Client: Which surface of this bacterial YCII-related domain-containing protein does my nanobody cover?

The target: MKHYLLSVQQPGDGTPLPPDQLEPITRDVKAVDEEMRAAGAWVFVGGLHPPSTATVVRPDGDELVITDGPYVEGKEHVGGLAILTAADLDEALEWGRKYARATRLPIEVRPFQEPGGHLD

The starting nanobody: EVQLVESGGGVVQPGGSLRLSCAASGFSISNADLYWYRQAAGIERELIASISFDGRTEYVDSVKGRFTISRDNSENTMYLQMNSLRAEDTGLYYCAAYSYDPSGPYVYWGQGTLVTVSS

A model of the two together, with the target as the first chain:
């Protein structure tokens, strides 16, 4: 089994949707997470706070420079991620389709280099 | 069990003030975005104020300058200070939370507290 990263691409400055709009999304995402757990594919799922909460630590000679804000400033940003196991990309894309429907947002599916790290 | 419980509602004259509380149990509000909604009779409930996990606030125009949302993470409680109350502020006030834990994202709702502004 191989590892894949699924990342949710969110538009805007990270201003959250209000709860009455988020509620069906959270229900649908939770249903996908439950399916992944039942299939033994679930490794990790997490949401991220907006990019305004990011901090970049950057080398500068022998020193480190710390700056507020995201590394890449753009119209879209990573809002959340899932790490899963699948036999191949076709299987990982089936999970990607489910997450895209649930989140109503683009999902980037990207394979890990193997053998990768592990959680446990 | 996760609960949000509102308190502080009551009857007040126009121009008066009330402070609403929303006490959370079963989860920590420290990483949650928090919200106040109100519902007048015959109307869909509407978002009136929000405070993000890091303290950023937003208000609808009808309450700006009169209402202040705040949070106290150490008491696991959110507040709504309502000043210069008007008859149109009458309604059922709900708190809500959007939070994340290892099993996924959640939206939680309180049961509401009634505010009546009457002369």
């Amino acid at each position: 089994m191989k590892h894949y990263l699924l990342s949710v691409q969110q538009p805007g400055d990270g201003t959250p949707l209000p709860p009455d709009q988020l509620e069906p999304i959270t229900r649908d995402v939770k249903a996908v997470d439950e399916e992944m757990r039942a299939a033994g594919a679930w490794v990790f799922v997490g949401g991220l706070h907006p990019p305004s909460t990011a901090t970049v630590v950057r080398p500068d000679g022998d020193e480190l420079v710390i700056t507020d804000g995201p590394y890449v400033e753009g119209k879209e940003h990573v809002g959340g991620l899932a790490i899963l196991t699948a036999a191949d990309l076709d299987e990982a894309l089936e999970w990607g389709r489910k997450y895209a429907r649930a989140t109503r947002l683009p999902i980037e599916v990207r394979p890990f280099q193997e053998p990768g790290g592990h959680l446990d | 069990e996760v609960q949000l419980v509102e308190s502080g509602g009551g009857v007040v004259q126009p121009g008066g003030s009330l402070r609403l509380s929303c006490a959370a149990s079963g989860f920590s509000i420290s990483n949650a975005d928090l919200y106040w909604y109100r519902q007048a009779a015959g109307i869909e409930r509407e978002l009136i104020a929000s405070i993000s996990f890091d303290g950023r606030t937003e208000y609808v125009d009808s309450v700006k300058g009169r209402f202040t949302i705040s949070r106290d993470n150490s008491e696991n409680t959110m507040y709504l200070q309502m000043n210069s109350l008007r008859a149109e502020d009458t309604g059922l006030y709900y708190c809500a939370a959007y939070s994340y834990d290892p099993s996924g994202p959640y939206v939680y709702w309180g049961q509401g507290t009634l505010v009546t502004v009457s002369s």

Consultant: It covers a helix running from target Pro19 past Lys30, a strand carrying Gly46 and Gly47, and the stretch from His49 to Thr53. Numbering is sequential along each chain rather than by an antibody scheme. All structures and binding outcomes here are predicted, not measured.

Client: In CDR2, binder Phe53 rests against target His49 and Thr53. Should I expect Phe53→Ser to boost binding?

Consultant: No, expect a steep decline. No reliable bound arrangement emerges. Serine is probably too small and polar to replace the ring.

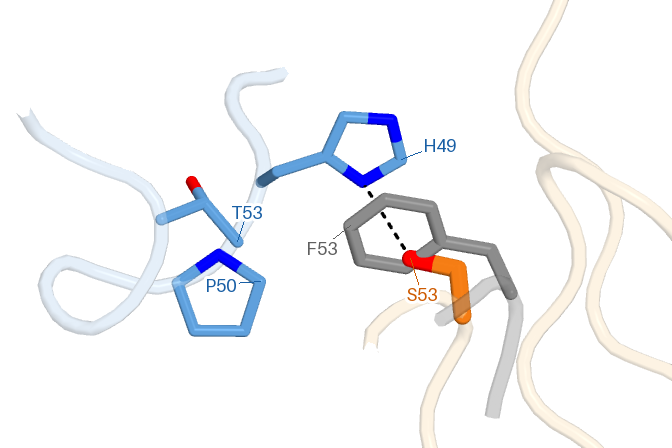
Phe53→Ser, with the old side chain gray, the new one orange, and target His49, Pro50 and Thr53 blue. Here and below, any dashes link polar atoms that lie close in one sampled model; the text counts only contacts that most of the models share.

Client: Rate Phe53→Gln, at the same contact: helps, hurts, or neutral?

Consultant: It hurts predicted binding badly, again leaving the placement uncertain. Glutamine is longer than serine, but reach apparently cannot replace a flat, nonpolar face.

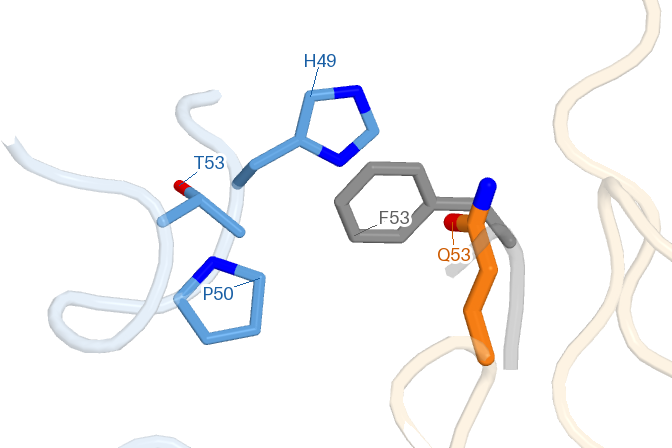
Phe53→Gln beside target His49, Pro50 and Thr53.

Client: Next door, binder Asp54 grazes target Thr53. Is Asp54→Tyr worse at binding than the incumbent, our best design so far?

Consultant: Yes, it is predicted to be worse, so the starting design stays. A bulky ring may fit poorly at this edge, though there is no dependable complex to inspect.

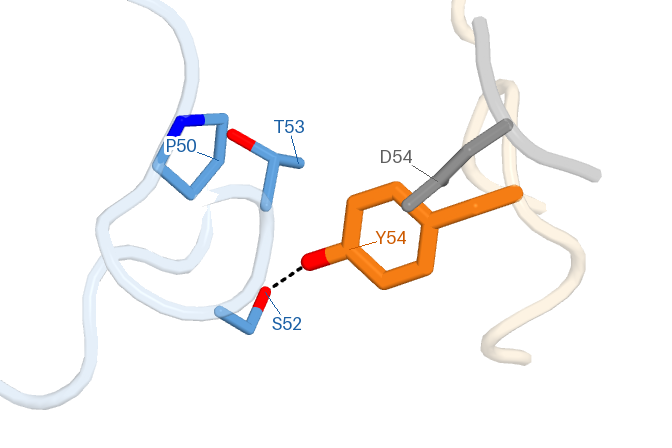
Asp54→Tyr near target Pro50, Ser52 and Thr53.

Client: Binder Ala96, in CDR3, touches target Pro19, while binder Phe53 covers target His49 and Thr53. My supervisor asks: is Phe53→Asn/Ala96→Val a better binder than the incumbent?

Consultant: No, it is modelled as a poorer one, with no settled position on the target. Losing the ring is a plausible cause, but the valine's effect cannot be separated out.

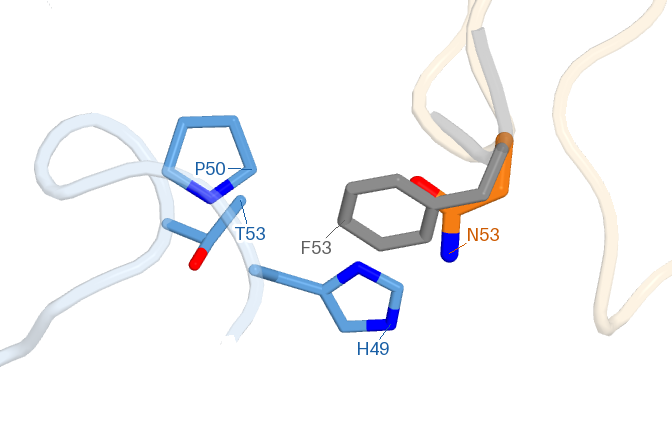
Phe53→Asn with target His49, Pro50 and Thr53.

Client: Binder Tyr35, in CDR1, also meets target Pro19. Is complex formation favoured or disfavoured by Tyr35→Leu?

Consultant: Disfavoured in the prediction, which gives no trustworthy placement. Aromatic faces often stack well on proline, and branched leucine may not reproduce that fit.

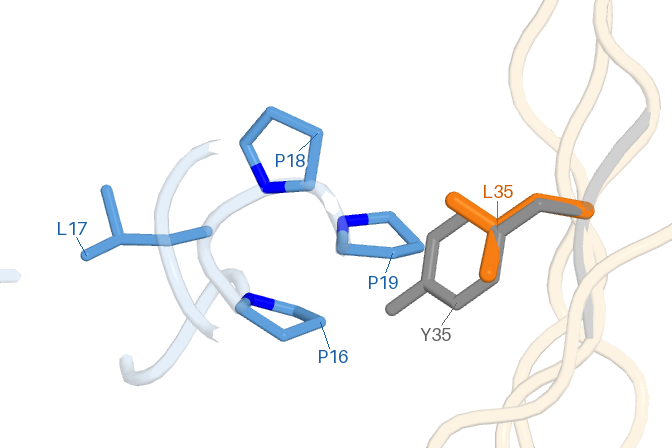
Tyr35→Leu laid onto the earlier design's pose, by target Pro16, Leu17, Pro18 and Pro19.

Client: Binder Asn31, in CDR1, brushes target His49. Should I expect Asn31→Asp to boost binding?

Consultant: Yes, a boost is predicted, and this becomes the incumbent. Asp31 still only brushes the histidine, but binder Asp33 now hydrogen-bonds to it and lies against both it and target Pro50. Meanwhile, binder Tyr35 leaves target Pro19, and binder Tyr37 and Arg56 lose hydrogen bonds to target Asp20 and Ser52, respectively. The benefit seems indirect, perhaps a reseating of the loop.

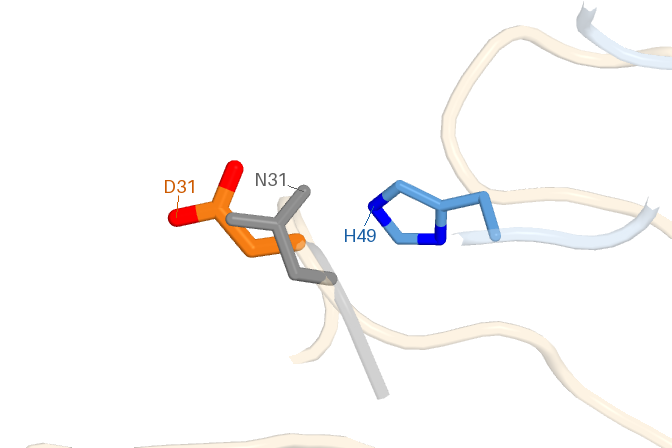
Asn31→Asp beside target His49.

Client: Take that binder Asp33, on target His49 and Pro50. How do you rate Asp33→Ser?

Consultant: It hurts computed binding. Serine holds no steady contact, although binder Asp31 picks up a hydrogen bond to target His49. The longer carboxylate side chain at binder position 33 probably suits the histidine better.

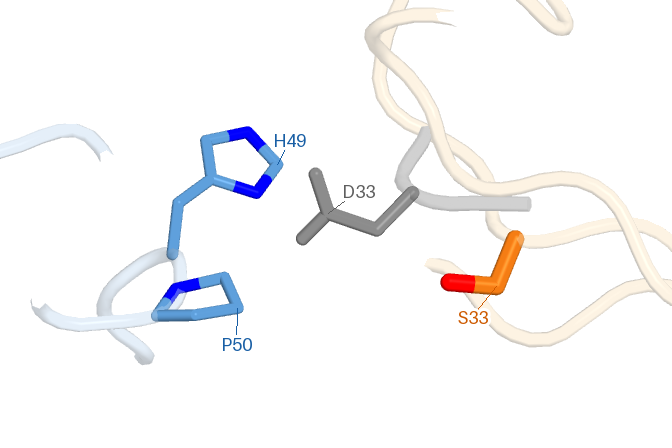
Asp33→Ser with target His49 and Pro50.

Client: Binder Pro105, in CDR3, lies on target Thr26, Val29 and Lys30, its backbone hydrogen-bonding to the lysine. Binder Phe53 still covers target His49 and Thr53. Is Phe53→His/Pro105→Tyr worse than the incumbent?

Consultant: Yes, expect weaker binding. The new histidine keeps both contacts and adds a hydrogen bond to target His49. The tyrosine touches target Leu22 and Thr26 but gives up Val29 and Lys30. That lost hold on the helix may be the cost, though neither substitution is isolated.

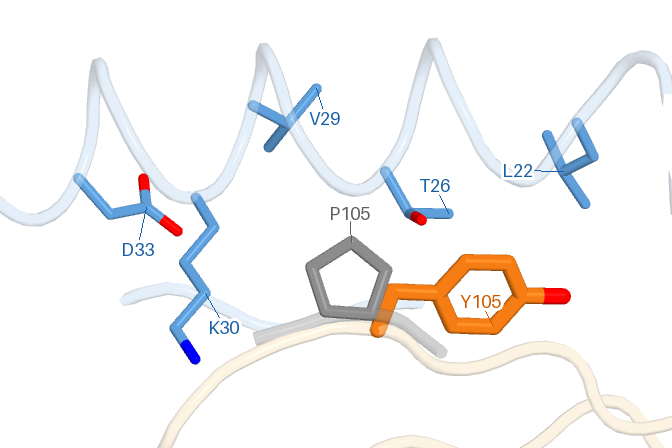
Pro105→Tyr among target Leu22, Thr26, Val29 and Lys30.

Client: Binder Tyr98, in CDR3, contacts target Leu22, and binder Asp33 bonds to target His49. Is the Asp33→Met/Tyr98→Phe variant a better binder?

Consultant: No, it is predicted to be far poorer. Methionine abandons target His49 and Pro50 for Pro16, while phenylalanine keeps target Leu22 and adds Thr26. Losing the aspartate's hydrogen bond would fit the serine result, but the missing tyrosine hydroxyl could matter too.

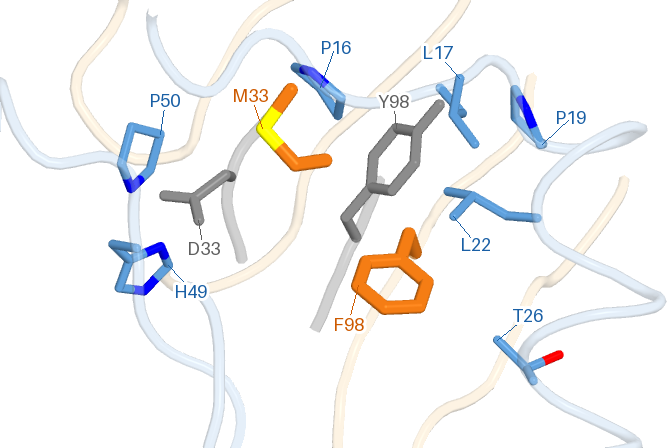
Asp33→Met/Tyr98→Phe with target Pro16, Leu22, Thr26, His49 and Pro50.

Client: In the incumbent, binder Asp54 sits against target Thr53. Does Asp54→Asn favour or disfavour complex formation?

Consultant: Neither, by prediction, so aspartate stays. Asparagine keeps the contact, although binder Arg56 slips off that threonine. The negative charge appears dispensable when size and shape are preserved.

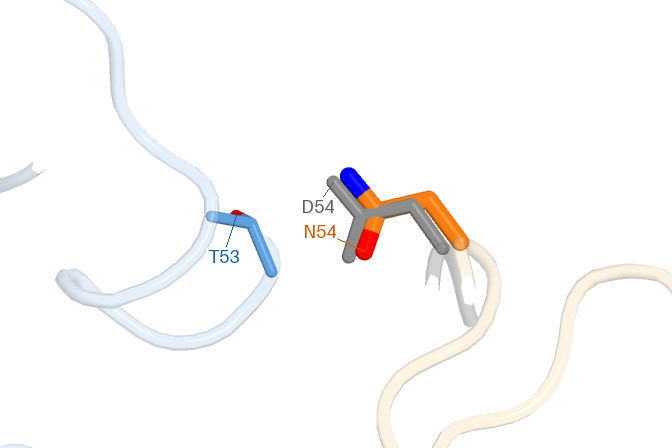
Asp54→Asn next to target Thr53.

Client: In CDR2, binder Ser52 skims target Thr53, and binder Glu58 skims the target's own Ser52. Should I expect a boost from Ser52→Thr/Glu58→Asn?

Consultant: Yes, stronger binding is expected, and both substitutions carry forward. Threonine nestles against target Pro50 and Thr53, while asparagine just reaches target Asp13. The added methyl may fill a gap, or removing a negative charge may help; neither can be credited alone.

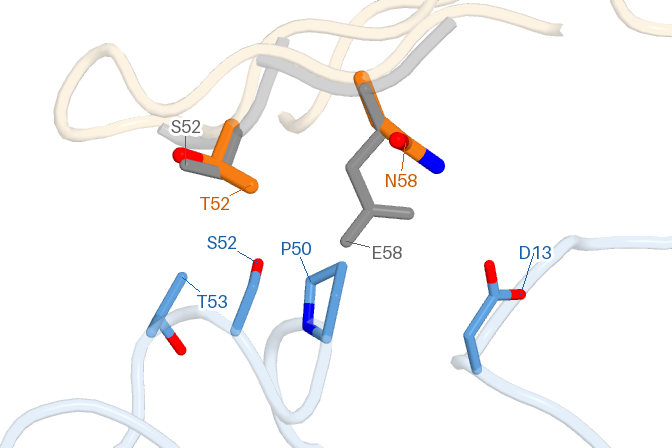
Ser52→Thr/Glu58→Asn with target Asp13, Pro50, Ser52 and Thr53.

Client: Binder Ser103, in CDR3, hardly reaches target Lys30. Does Ser103→Arg help, hurt, or do nothing?

Consultant: It hurts modelled binding. Arginine makes only glancing contact with target Lys30, Asp33 and Arg37. The backbone of binder Pro102 gains a hydrogen bond to target Arg37, but binder Pro105 loses its packing against target Lys30. Another positive charge may be unwelcome beside those basic residues.

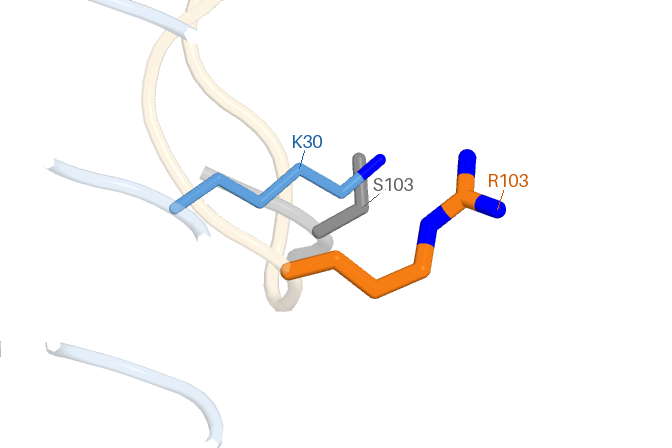
Ser103→Arg near target Lys30.

Client: Binder Tyr100, in CDR3, lies across target Val45, Gly46 and Gly47 and hydrogen-bonds to target Asp33. The binder's own Asp33 holds target His49 and Pro50. Is Asp33→Asn/Tyr100→Val worse than the incumbent?

Consultant: Yes, far worse in the prediction, with no convincing complex. Glycines leave backbone exposed for a broad ring to cover, which valine probably cannot do. Neutralising the aspartate may also contribute.

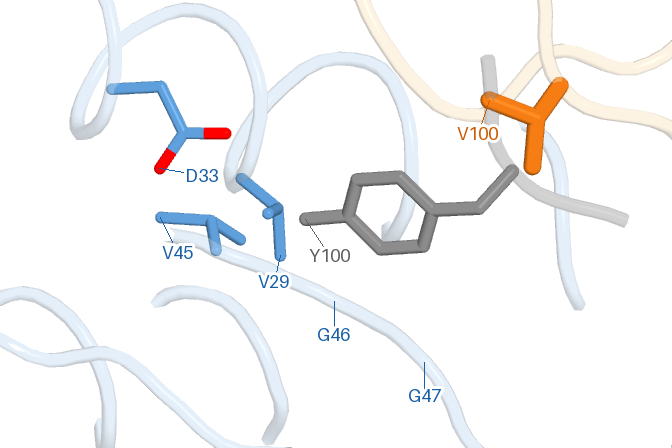
Tyr100→Val with target Val29, Asp33, Val45, Gly46 and Gly47.

Client: Binder Ser99, in CDR3, has no lasting target contact. For my supervisor: is the Ser99→Gly version a better binder?

Consultant: Yes, it is computed to be better and becomes the incumbent. Glycine makes no lasting contact either, but neighbouring binder Tyr98 gains packing against target Pro19. Extra backbone freedom may let the loop settle closer.

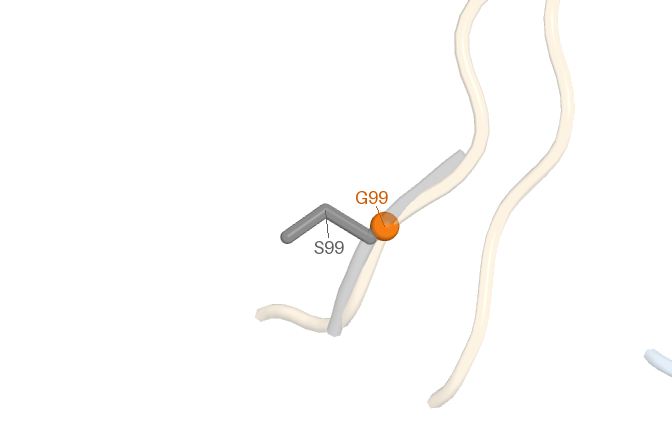
Ser99→Gly, with no target residue close enough to draw.

Client: Binder Arg56, in CDR2, hydrogen-bonds to target Ser52's backbone, touches target Thr53 and forms a salt bridge with target Asp68. Binder Ser103 grazes target Lys30. Is complex formation favoured by Arg56→His/Ser103→Tyr?

Consultant: Predicted formation is about unchanged, so the incumbent stands. Histidine loses the salt bridge but keeps the backbone bond and leans on target Ser52 and Thr53. Tyrosine only skirts target Lys30 and Asp33. The salt bridge may be dispensable, or offset by gains such as a backbone hydrogen bond from binder Pro102 to target Arg37.

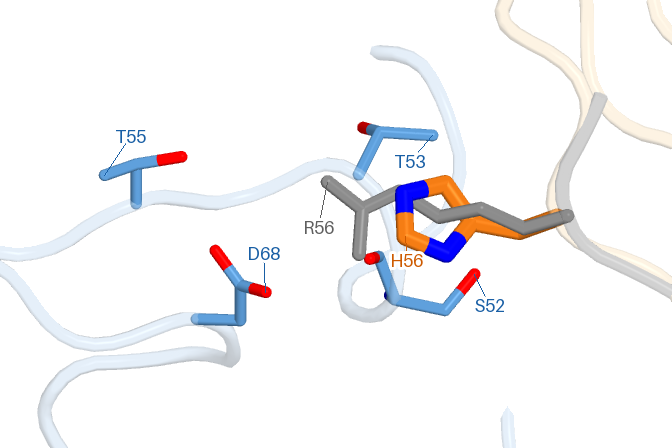
Arg56→His among target Ser52, Thr53, Thr55 and Asp68.

Client: Binder Tyr100 now covers target Gly46 and Gly47. Should Tyr100→Trp boost binding?

Consultant: No, expect little change; tyrosine stays. Tryptophan covers both glycines and adds target Val45, suggesting that either flat ring suffices.

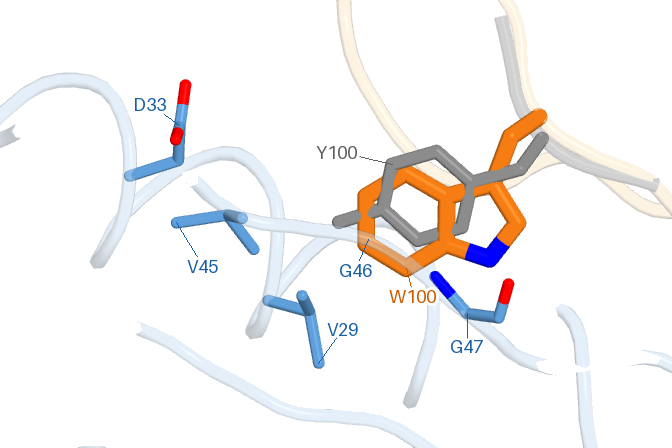
Tyr100→Trp with target Val45, Gly46 and Gly47.

Client: Binder Asp54 now makes only light contact with target Thr53. Rate Asp54→Arg.

Consultant: It hurts predicted binding severely, leaving no credible placement. Since tyrosine also fares poorly and asparagine is tolerated, bulk is a likely problem, perhaps compounded by the positive charge.

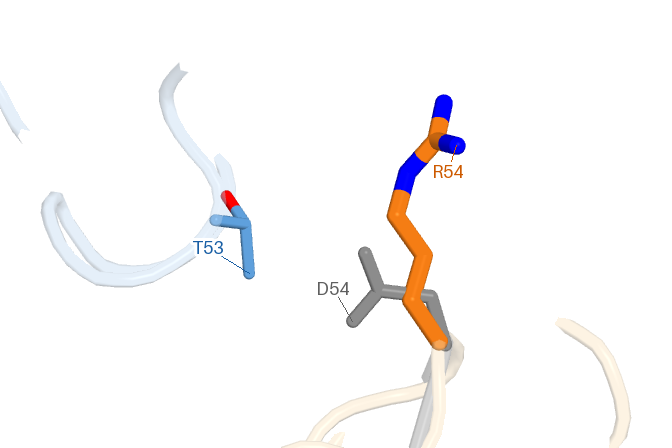
Asp54→Arg laid onto the earlier design's pose, beside target Thr53.

Client: Which design comes out best overall?

Consultant: The one carrying Asn31→Asp/Ser52→Thr/Glu58→Asn/Ser99→Gly. It is predicted to bind far better than the start, with moderate confidence in its interface.

Its sequence: EVQLVESGGGVVQPGGSLRLSCAASGFSISDADLYWYRQAAGIERELIASITFDGRTNYVDSVKGRFTISRDNSENTMYLQMNSLRAEDTGLYYCAAYGYDPSGPYVYWGQGTLVTVSS

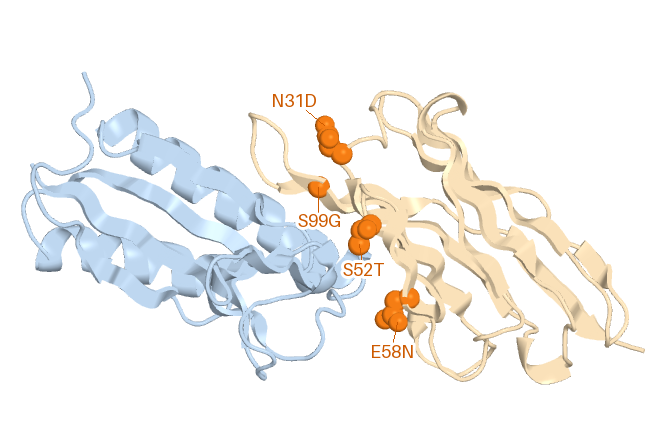
The whole final complex, target pale blue and binder pale orange, with side chains that differ from the start as orange spheres.

Client: What does this target want from a binder?

Consultant: Around target His49, Pro50 and Thr53, the predictions favour a nonpolar ring, binder Phe53, and a hydrogen-bonding carboxylate, binder Asp33. They also favour binder Thr52 and Asn58, judged only as a pair. Over the target's glycine strand, they support tyrosine or tryptophan at binder position 100.

Along the target's helix and the prolines leading into it, the modelled interface rests on aromatic and nonpolar side chains: binder Tyr35, Tyr98, Pro105 and Val107, plus framework Tyr37 and Trp109, though the last three are never varied. Binder Asp31 and Gly99 improve predicted binding with little or no contact, probably by positioning their neighbours.

On the binder, the predictions argue against polar replacements for Phe53, giving up Asp33, leucine at 35, bulky residues at 54 and arginine at 103.